# A minibinder against a DNA repair methyltransferase

A leucine, set among lysine and glutamate side chains on a helix, is the most distinctive residue of this site on the methylated-DNA--[protein]-cysteine S-methyltransferase from Eubacteriales. The site also takes in a glycine-rich loop and the helices beside it. All structures and changes in binding reported here were predicted, not measured.

Target sequence: MEKGCVQTSAGYAGAAWSDNGLVVLTLPEETLSLACEKLDLELLEVSSRWSVNIREAGSKSDFAEKIKTELERYFSGEPTVFTLPVDLSLYSPFRKKALSVVKDIPWGEVRSYGEVAALAGNPRAARAVGGAMGSNRILLVIPCHRVVSHDGSLGGFGGGLSVKRRLLNMEGLKLEKQ

Starting minibinder, 72 residues: QEFDEFARKVVRAAMRFYFDQVITEEQEEALLDFMREKGITAAQLNRKLKKIARYNDPDPSFDAVLEKLKAQ

Here is the predicted structure of the unmutated complex.
């Protein structure tokens, strides 16, 4: 596996990827040092589960450059369809299905936890969808911030609800409930 | 000694990134003491803190976070 931090206009994003795609993508941090710390924090669990070596990507990594390009587009405020492949092999079968459903939620739209549960094949599993969203390590490309409560309130978000609200606002959504 | 340095880095990063808090040396030591008492690794503490952040109200106090850790 390879890892690296990419600079964007919104800050430094930490990323890690396998031959099959993204494993970790963090939200941007103000400094390279913070982004690397955040990435290493996320990688504590990944490295223990896979028992794999994680090395720094080369300065001319094509995959890192693609990450940078797509993040720049997203943070410019443009409707964005990410084309970065993702590697979901670390997730349990249900979490993999839920994250795959969430990956398909278009920019500027939201779904409820119950809607994601139904589309993931178990309409009674809204709480398990909440667990799947909390386990998401591939932020933005798997847009767990687009999953909200059925009454329009935000629900949860690992980076805090103020960040979730800002991401949704950037996508043209104004949710009135907190 | 080296464990303590790595563990301090992890607890500071987790509190900053999950809870938007810059913790004091006293608070940092309280988390390290919890780890020693429970016999858990920095990676295990990080996972517990991340889980607490998912289900907590915005801006929990350090004491509230520590209470939730101890309740598990």
């Amino acid at each position: 596996m390879e890892k690296g931090c990419v600079q964007t206009s919104a800050g430094y994003a930490g990323a890690a990827w396998s031959d099959n795609g993204l494993v970790v993508l963090t939200l941007p941090e103000e400094t390279l040092s913070l982004a690397c710390e955040k990435l290493d924090l996320e990688l504590l669990e990944v490295s223990s589960r896979w028992s794999v070596n994680i090395r720094e990507a080369g300065s001319k990594s094509d995959f890192a450059e693609k990450i940078k390009t797509e993040l720049e587009r997203y943070f410019s405020g443009e409707p964005t369809v990410f084309t970065l492949p993702v590697d979901l092999s670390l997730y349990s079968p249900f979490r993999k299905k839920a994250l795959s459903v969430v990956k398909d939620i278009p920019w500027g739209e939201v779904r409820s936890y119950g809607e994601v549960a139904a589309l993931a094949g178990n309409p009674r599993a809204a709480r398990a969808v909440g667990g799947a969203m909390g386990s998401n390590r591939i932020l933005l490309v798997i847009p767990c911030h687009r999953v909200v409560s059925h009454d329009g309130s935000l629900g949860g978000f690992g980076g805090g609800l103020s960040v979730k609200r800002r991401l949704l606002n950037m996508e043209g959504l104004k949710l009135e409930k907190q | 000694q080296e464990f303590d340095e790595f563990a301090r880095k992890v607890v500071r990063a987790a509190m900053r990134f999950y809870f938007d808090q810059v913790i004091t040396e006293e608070q940092e030591e309280a988390l390290l003491d919890f780890m020693r008492e429970k016999g858990i690794t920095a990676a295990q503490l990080n996972r517990k803190l991340k889980k607490i952040a998912r289900y907590n109200d915005p801006d929990p106090s350090f004491d509230a976070v520590l209470e939730k850790l101890k309740a598990q």

At the start, the binder's first and third helices lay against the target's Leu41 and Leu44, while binder residues Arg16, Arg47 and Lys50 formed salt bridges with the target's Glu37, Glu45 and Glu42, respectively. Each mutant was made from, and compared with, the best design so far, called the reference. All edits were to the binder.

## The leucine helix and its acidic rim

Adding A14K was predicted to make binding far weaker. Ala14, in the first helix, had only grazed the target's Leu41, and the lysine mutant could not be placed with confidence. A long, charged side chain probably fitted poorly so close to that leucine. The edit was dropped.

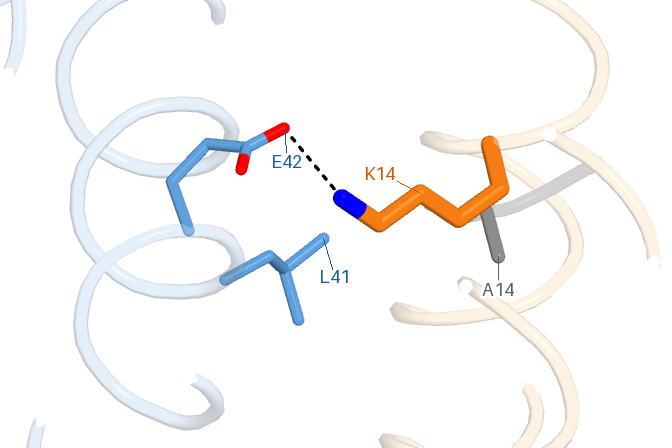
Close-up of A14K near the target's Leu41 and Glu42, with the old side chain gray, the new one orange and target residues blue. The close-ups each come from a single predicted structure, whose polar contacts are dashed; the text goes by what most predictions agree on, which may be fewer bonds.

With R47H, predicted binding was about the same. Arg47, in the third helix, had formed a salt bridge with the target's Glu45, which the shorter, mostly neutral histidine scarcely reached. That bridge apparently contributed little, but with nothing gained, the reference kept arginine.

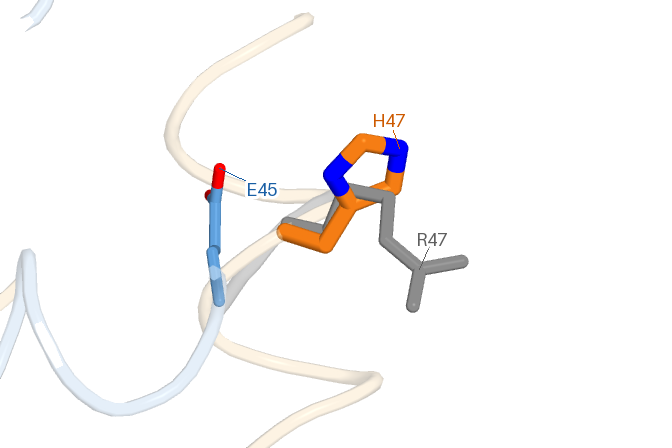
Close-up of R47H with the target's Glu45.

Against the reference, V10I, F17Y, N46K and P58L together were predicted to give a poorer binder. Val10 had rested on the target's Leu44, and Phe17 on its Glu29, Leu34, Glu37 and Lys38. Binder Asn46 had touched both Leu41 and Leu44 and hydrogen-bonded to the Leu41 backbone, while Pro58 had no steady contact. The mutant had no reliable pose, so the loss could not be traced to one edit. None was kept.

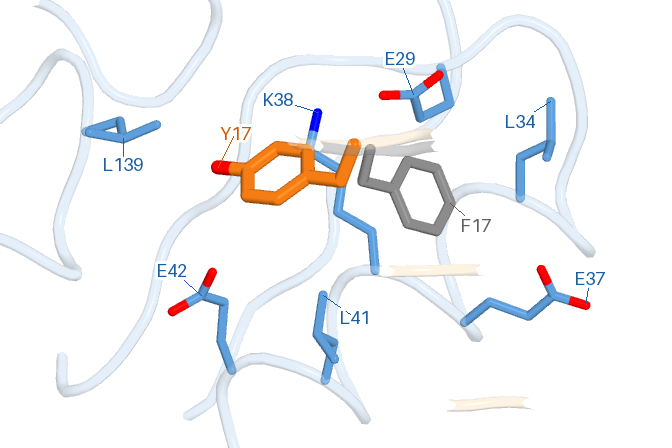
Close-up of F17Y among target residues including Leu34, Glu37, Lys38 and Leu41.

## The glycine-rich surface

Adding A53L was expected to make binding tighter. Ala53, in the third helix, had made no steady contact, whereas leucine brushed the target's Gly130, Gly131 and Gly134. The pose shifted, bringing binder Lys50 against the target's Ser135 and taking Arg54 off Gly134. Glycines leave backbone exposed for a larger nonpolar side chain to cover, although such light contacts only partly explained the gain. This mutant became the reference.

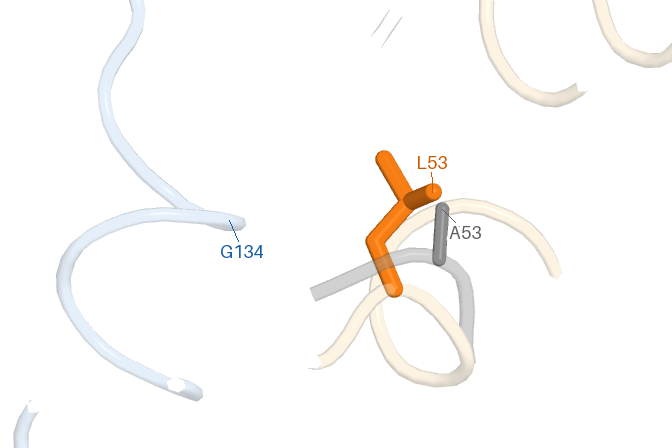
Close-up of A53L near the target's Gly134, with the old binder laid onto the new pose.

On the matter of N56S, predicted binding suffered. Asn56, in the loop after the third helix, had hydrogen-bonded to the backbone of the target's Ala126. The shorter serine lost that bond and only skimmed the target's Leu161. In the shifted pose, binder Arg54 gained contacts with Gly130, Gly134 and Gly156, but Phe17 left Leu41 and Lys50 left Ser135. In this setting the losses seemed to outweigh the gains, and the edit was dropped.

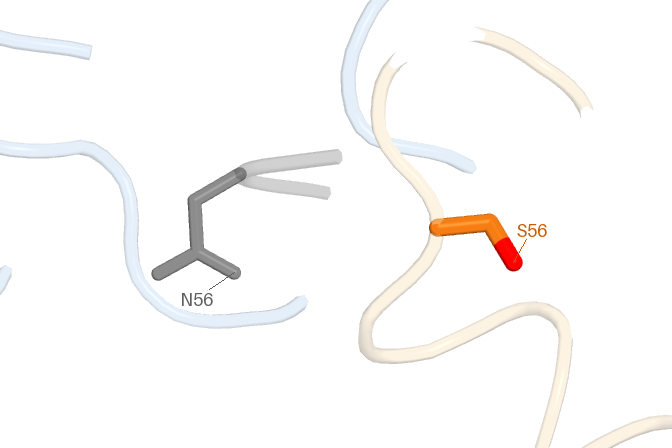
Close-up of N56S, with the old binder laid onto the new pose and no target residue near enough to draw.

Against the reference, D20Y was predicted to leave a far poorer binder. Asp20, in the loop after the first helix, had lain just within reach of the target's Gly159. No dependable pose emerged with tyrosine, whose ring may have been too bulky there. Aspartate stayed.

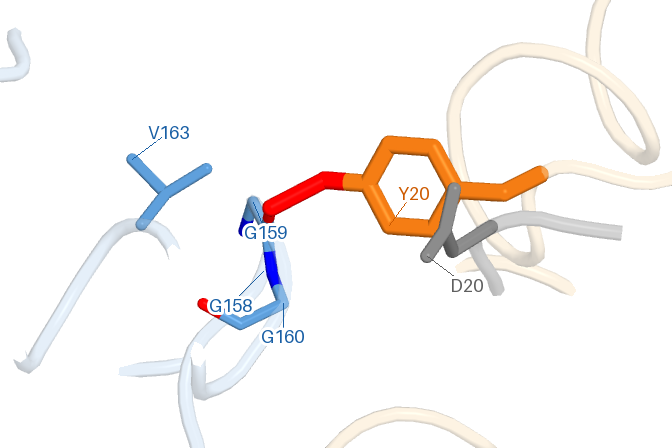
Close-up of D20Y beside the target's Gly158, Gly159, Gly160 and Val163.

## The two sides of the interface

Adding F17V and T41N was predicted to tighten binding. Valine kept the phenylalanine's contacts with the target's Glu37, Lys38 and Leu41, giving up Glu29. The binder's own position 41, in a loop, made no steady contact before or after. The pose shifted: binder Lys50 left Ser135, while Arg54 settled against the target's Gly134 and Gly156 and made a backbone-to-backbone hydrogen bond with Phe157. A smaller residue at 17 may have allowed this seating, though neither edit was tested alone. Both entered the reference.

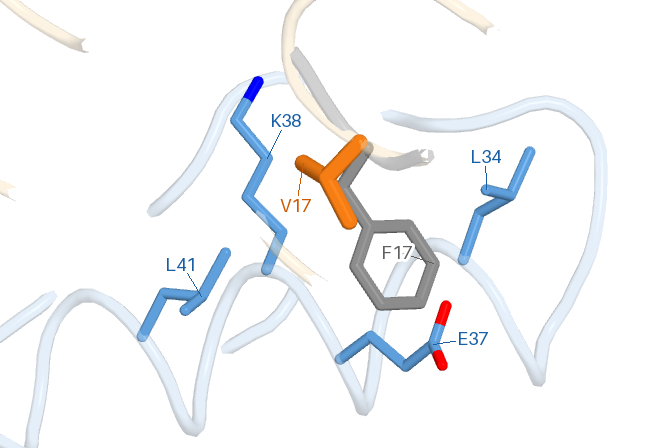
Close-up of F17V with the target's Leu34, Glu37, Lys38 and Leu41, the old binder laid onto the new pose.

With A43V and D57E, computed binding was essentially unaffected. In the third helix, valine lightly touched the target's Leu44, as alanine had, and also Glu45. In the binder's loop, Asp57 had lain against the target's Leu161 and Ser162, with a hydrogen bond to the Ser162 backbone and a salt bridge to Arg165. Glutamate held none of these, although binder Arg54 gained a hydrogen bond to the Gly130 backbone. The contacts did not clearly explain so little change. The reference stood.

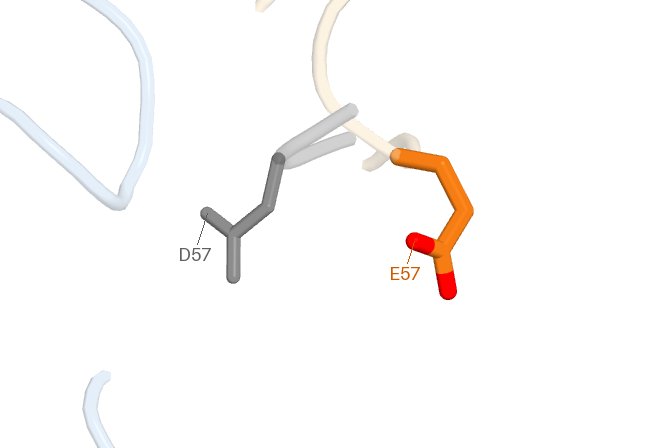
Close-up of D57E, with the old binder laid onto the new pose and no target residue near enough to draw.

Against the reference, V17Y with R54M was predicted to bind far more weakly. Tyrosine kept the target's Lys38 and Leu41 but lost Glu37. Methionine preserved the arginine's contacts with Gly134 and Phe157, including the backbone bond, but lost Gly156. Binder Arg47 came against Glu45, and Asp57 lost its bond to Ser162. Either the bulky ring or the loss of arginine's polar tip could have been responsible. Both edits were dropped.

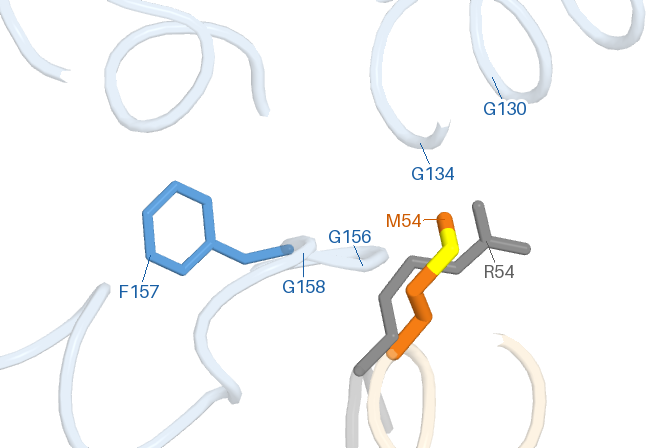
Close-up of R54M with the target's Gly130, Gly134, Gly156, Phe157 and Gly158.

Adding F3A, A14L, I52V and L53A was expected to weaken binding greatly. Binder positions 3 and 52 made no steady contact in either form. Leu14 met the target's Leu41, as alanine by then did, but binder Tyr18 and Asn46 stopped packing against Leu41, and Phe6 left Leu44. Leu53 had been covering the target's Gly159, whereas alanine merely grazed Phe157. Crowding at 14 and lost coverage at 53 were both plausible causes. Nothing was carried forward.

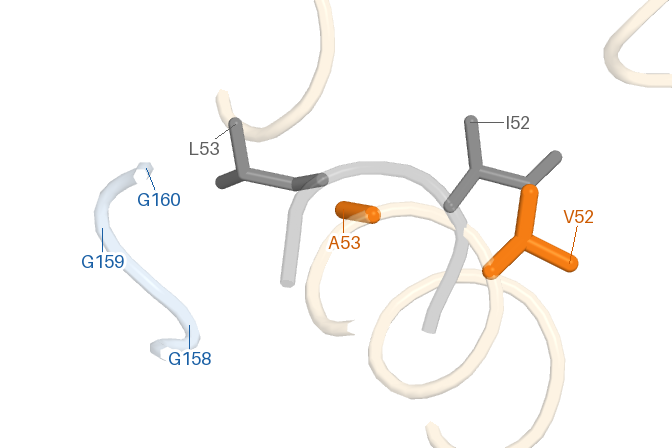
Close-up of L53A and I52V near the target's Gly158, Gly159 and Gly160.

On the matter of A13K and A14E, predicted binding suffered badly. Both alanines had sat against the target's Leu41, and the mutant had no trustworthy pose. Every mutant with a larger residue at 14, whether basic, nonpolar or acidic, had fared much worse, suggesting a shortage of room. The alanines stayed.

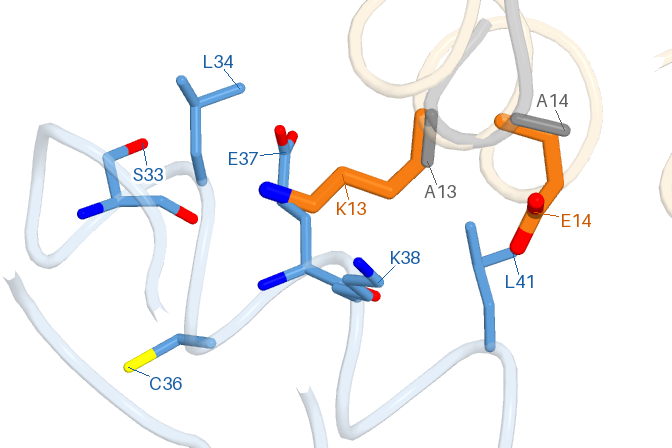
Close-up of A13K and A14E near the target's Glu37, Lys38 and Leu41, with the mutant laid onto the earlier design's pose.

Against the reference, F6L, V10N, K50Y and R54H were predicted to give a far poorer binder. Phe6 and Val10 had covered the target's Leu44, Lys50 had paired with its Glu42, and Arg54 had lain along its Gly134, Gly156 and Phe157. The mutant could not be positioned reliably. Putting a polar group beside a leucine and giving up positive charges could each have hurt, but the effects were inseparable. The set was discarded.

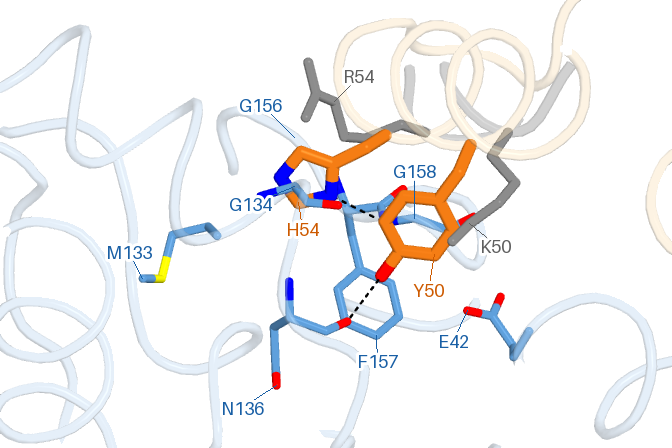
Close-up of R54H and K50Y with target residues including Glu42, Gly134, Gly156 and Phe157.

## The edges of the interface

Adding A43V and N56S was predicted to make binding tighter. Valine rested against the target's Leu44, which alanine had hardly reached. Asn56 by then only skimmed the target's Gly160 and Leu161, and Ser56 made a backbone-to-backbone hydrogen bond with Leu161. Binder Arg16 left Leu34, and Asn46 no longer packed against Leu41 or Leu44. Serine had hurt earlier, but this time there was no Ala126 bond to lose, so its effect probably depended on the pose or the accompanying edit. The pair joined the reference.

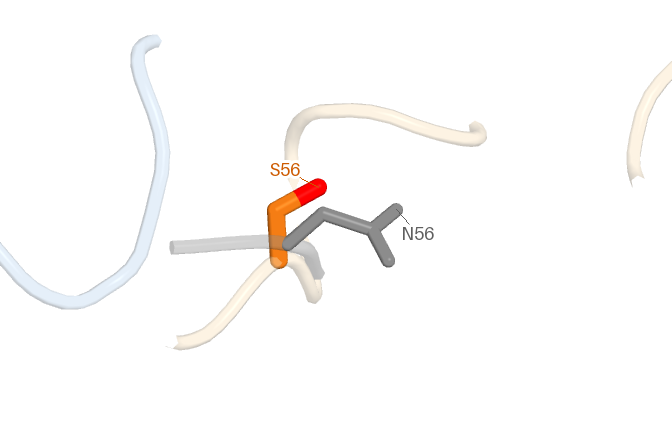
Close-up of N56S, with no target residue near enough to draw.

With R16W and V17F, predicted binding fell sharply. Tryptophan gave up the arginine's salt bridge to the target's Glu37 and made only glancing contact with Leu34. Phenylalanine kept the valine's contacts and added the target's Glu29 and Leu34. That wider reach evidently did not rescue the mutant, and the lost charge pair, the added bulk or both may have been at fault. Neither edit was kept.

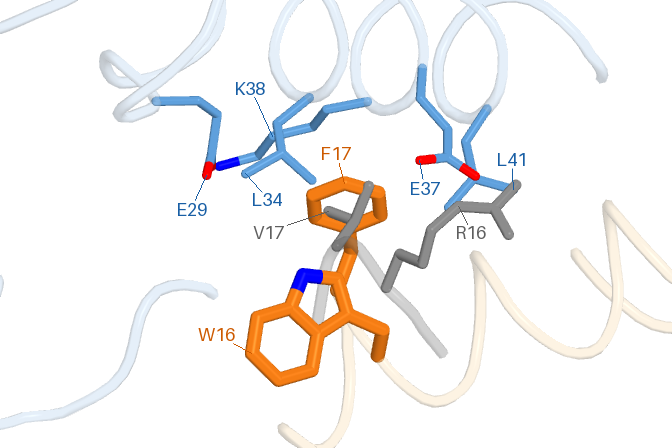
Close-up of V17F and R16W with the target's Glu29, Leu34, Glu37, Lys38 and Leu41.

Against the reference, F6L, I52V, D57E and P60L were predicted to give a better binder. Leu6 lost the phenylalanine's contact with the target's Leu44, and binder positions 52 and 60 still had no steady contact. This time Glu57 retained the aspartate's contact with Leu161 and salt bridge to Arg165. Binder Arg16 returned to Leu34 and Leu53 settled over Gly159 and Gly160, while Ala13 left Glu37. The edited residues gained no contacts themselves, so the benefit may have been indirect. All four were carried forward.

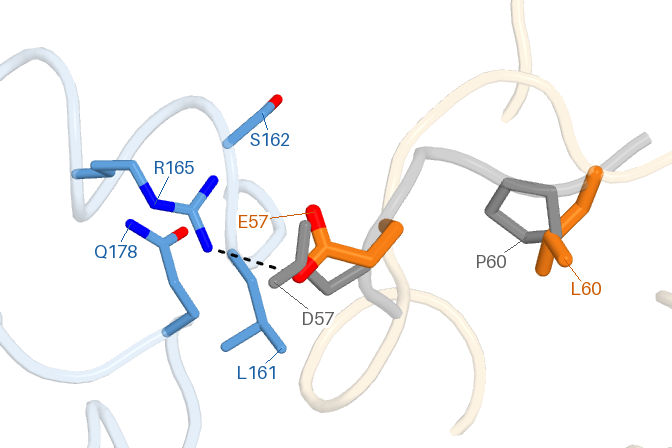
Close-up of D57E and P60L with the target's Leu161, Ser162, Arg165 and Gln178.

Adding V43G, K50Y, R54K and E57R was expected to make binding far weaker. Val43 had covered the target's Leu44, Lys50 had bridged its Glu42 and Glu45, Arg54 had lain along its Gly134, Gly156 and Phe157, and Glu57 had paired with its Arg165. No credible pose was found. Glycine can loosen a helix, and arginine at 57 might repel Arg165, but no single cause was isolated. The edits were dropped.

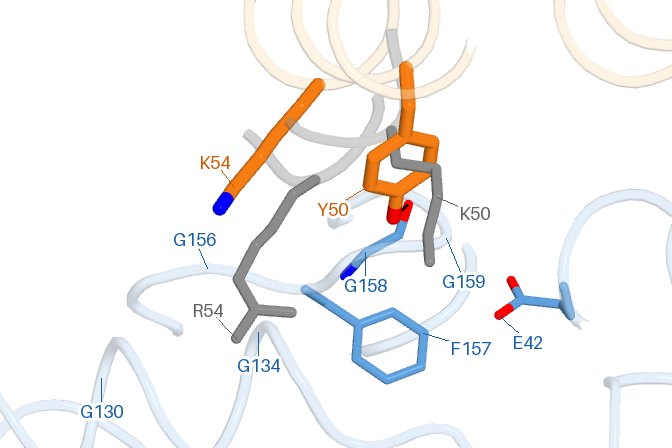
Close-up of R54K and K50Y with target residues including Glu42, Gly134, Gly156 and Phe157.

## What the target wants from a binder

The best design carried F6L, F17V, T41N, A43V, I52V, A53L, N56S, D57E and P60L. It was predicted to bind far better than the start, with a confidently modelled interface.

Final sequence: QEFDELARKVVRAAMRVYFDQVITEEQEEALLDFMREKGINAVQLNRKLKKVLRYSEPDLSFDAVLEKLKAQ

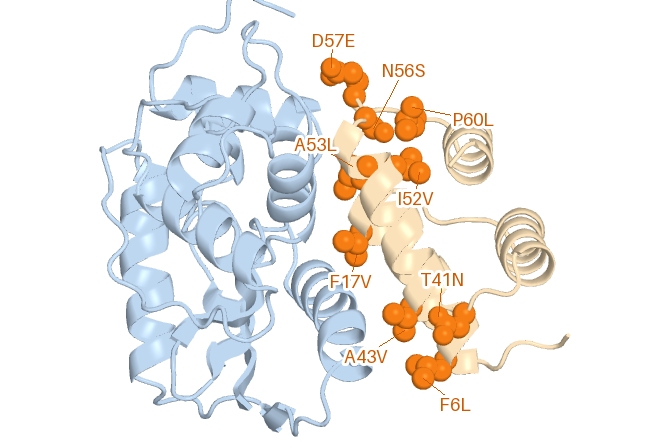
The whole final complex, with the target pale blue, the binder pale orange and side chains that differ from the start as orange spheres.

The predictions favored compact nonpolar side chains against the target's leucine helix: binder Ala13, Ala14 and Val17 around Leu41, and Val10 and Val43 on Leu44. Binder Tyr18 also covered Leu41, and Asn46 hydrogen-bonded to its backbone. Along the acidic rim, they favored keeping binder Arg16 opposite Glu37 and Lys50 opposite Glu42 and Glu45, while position 47 tolerated histidine.

At the target's glycine-rich loop, they favored covering and bonding to exposed backbone. Binder Leu53 lay over Gly159 and Gly160, Tyr55 over Gly155 and Gly156, and Arg54 along Gly134, Gly156 and Phe157. Ser56, whose value depended on context, bonded to the target's Leu161, and an acidic residue at 57 faced its Arg165.

The clearest things to avoid, each tested alone, were lysine at binder position 14 and tyrosine at 20. On the weaker evidence of combined edits, the predictions also disfavored other large residues at 13 or 14, aromatic rings at 17, and replacing Arg16, Lys50 or Arg54.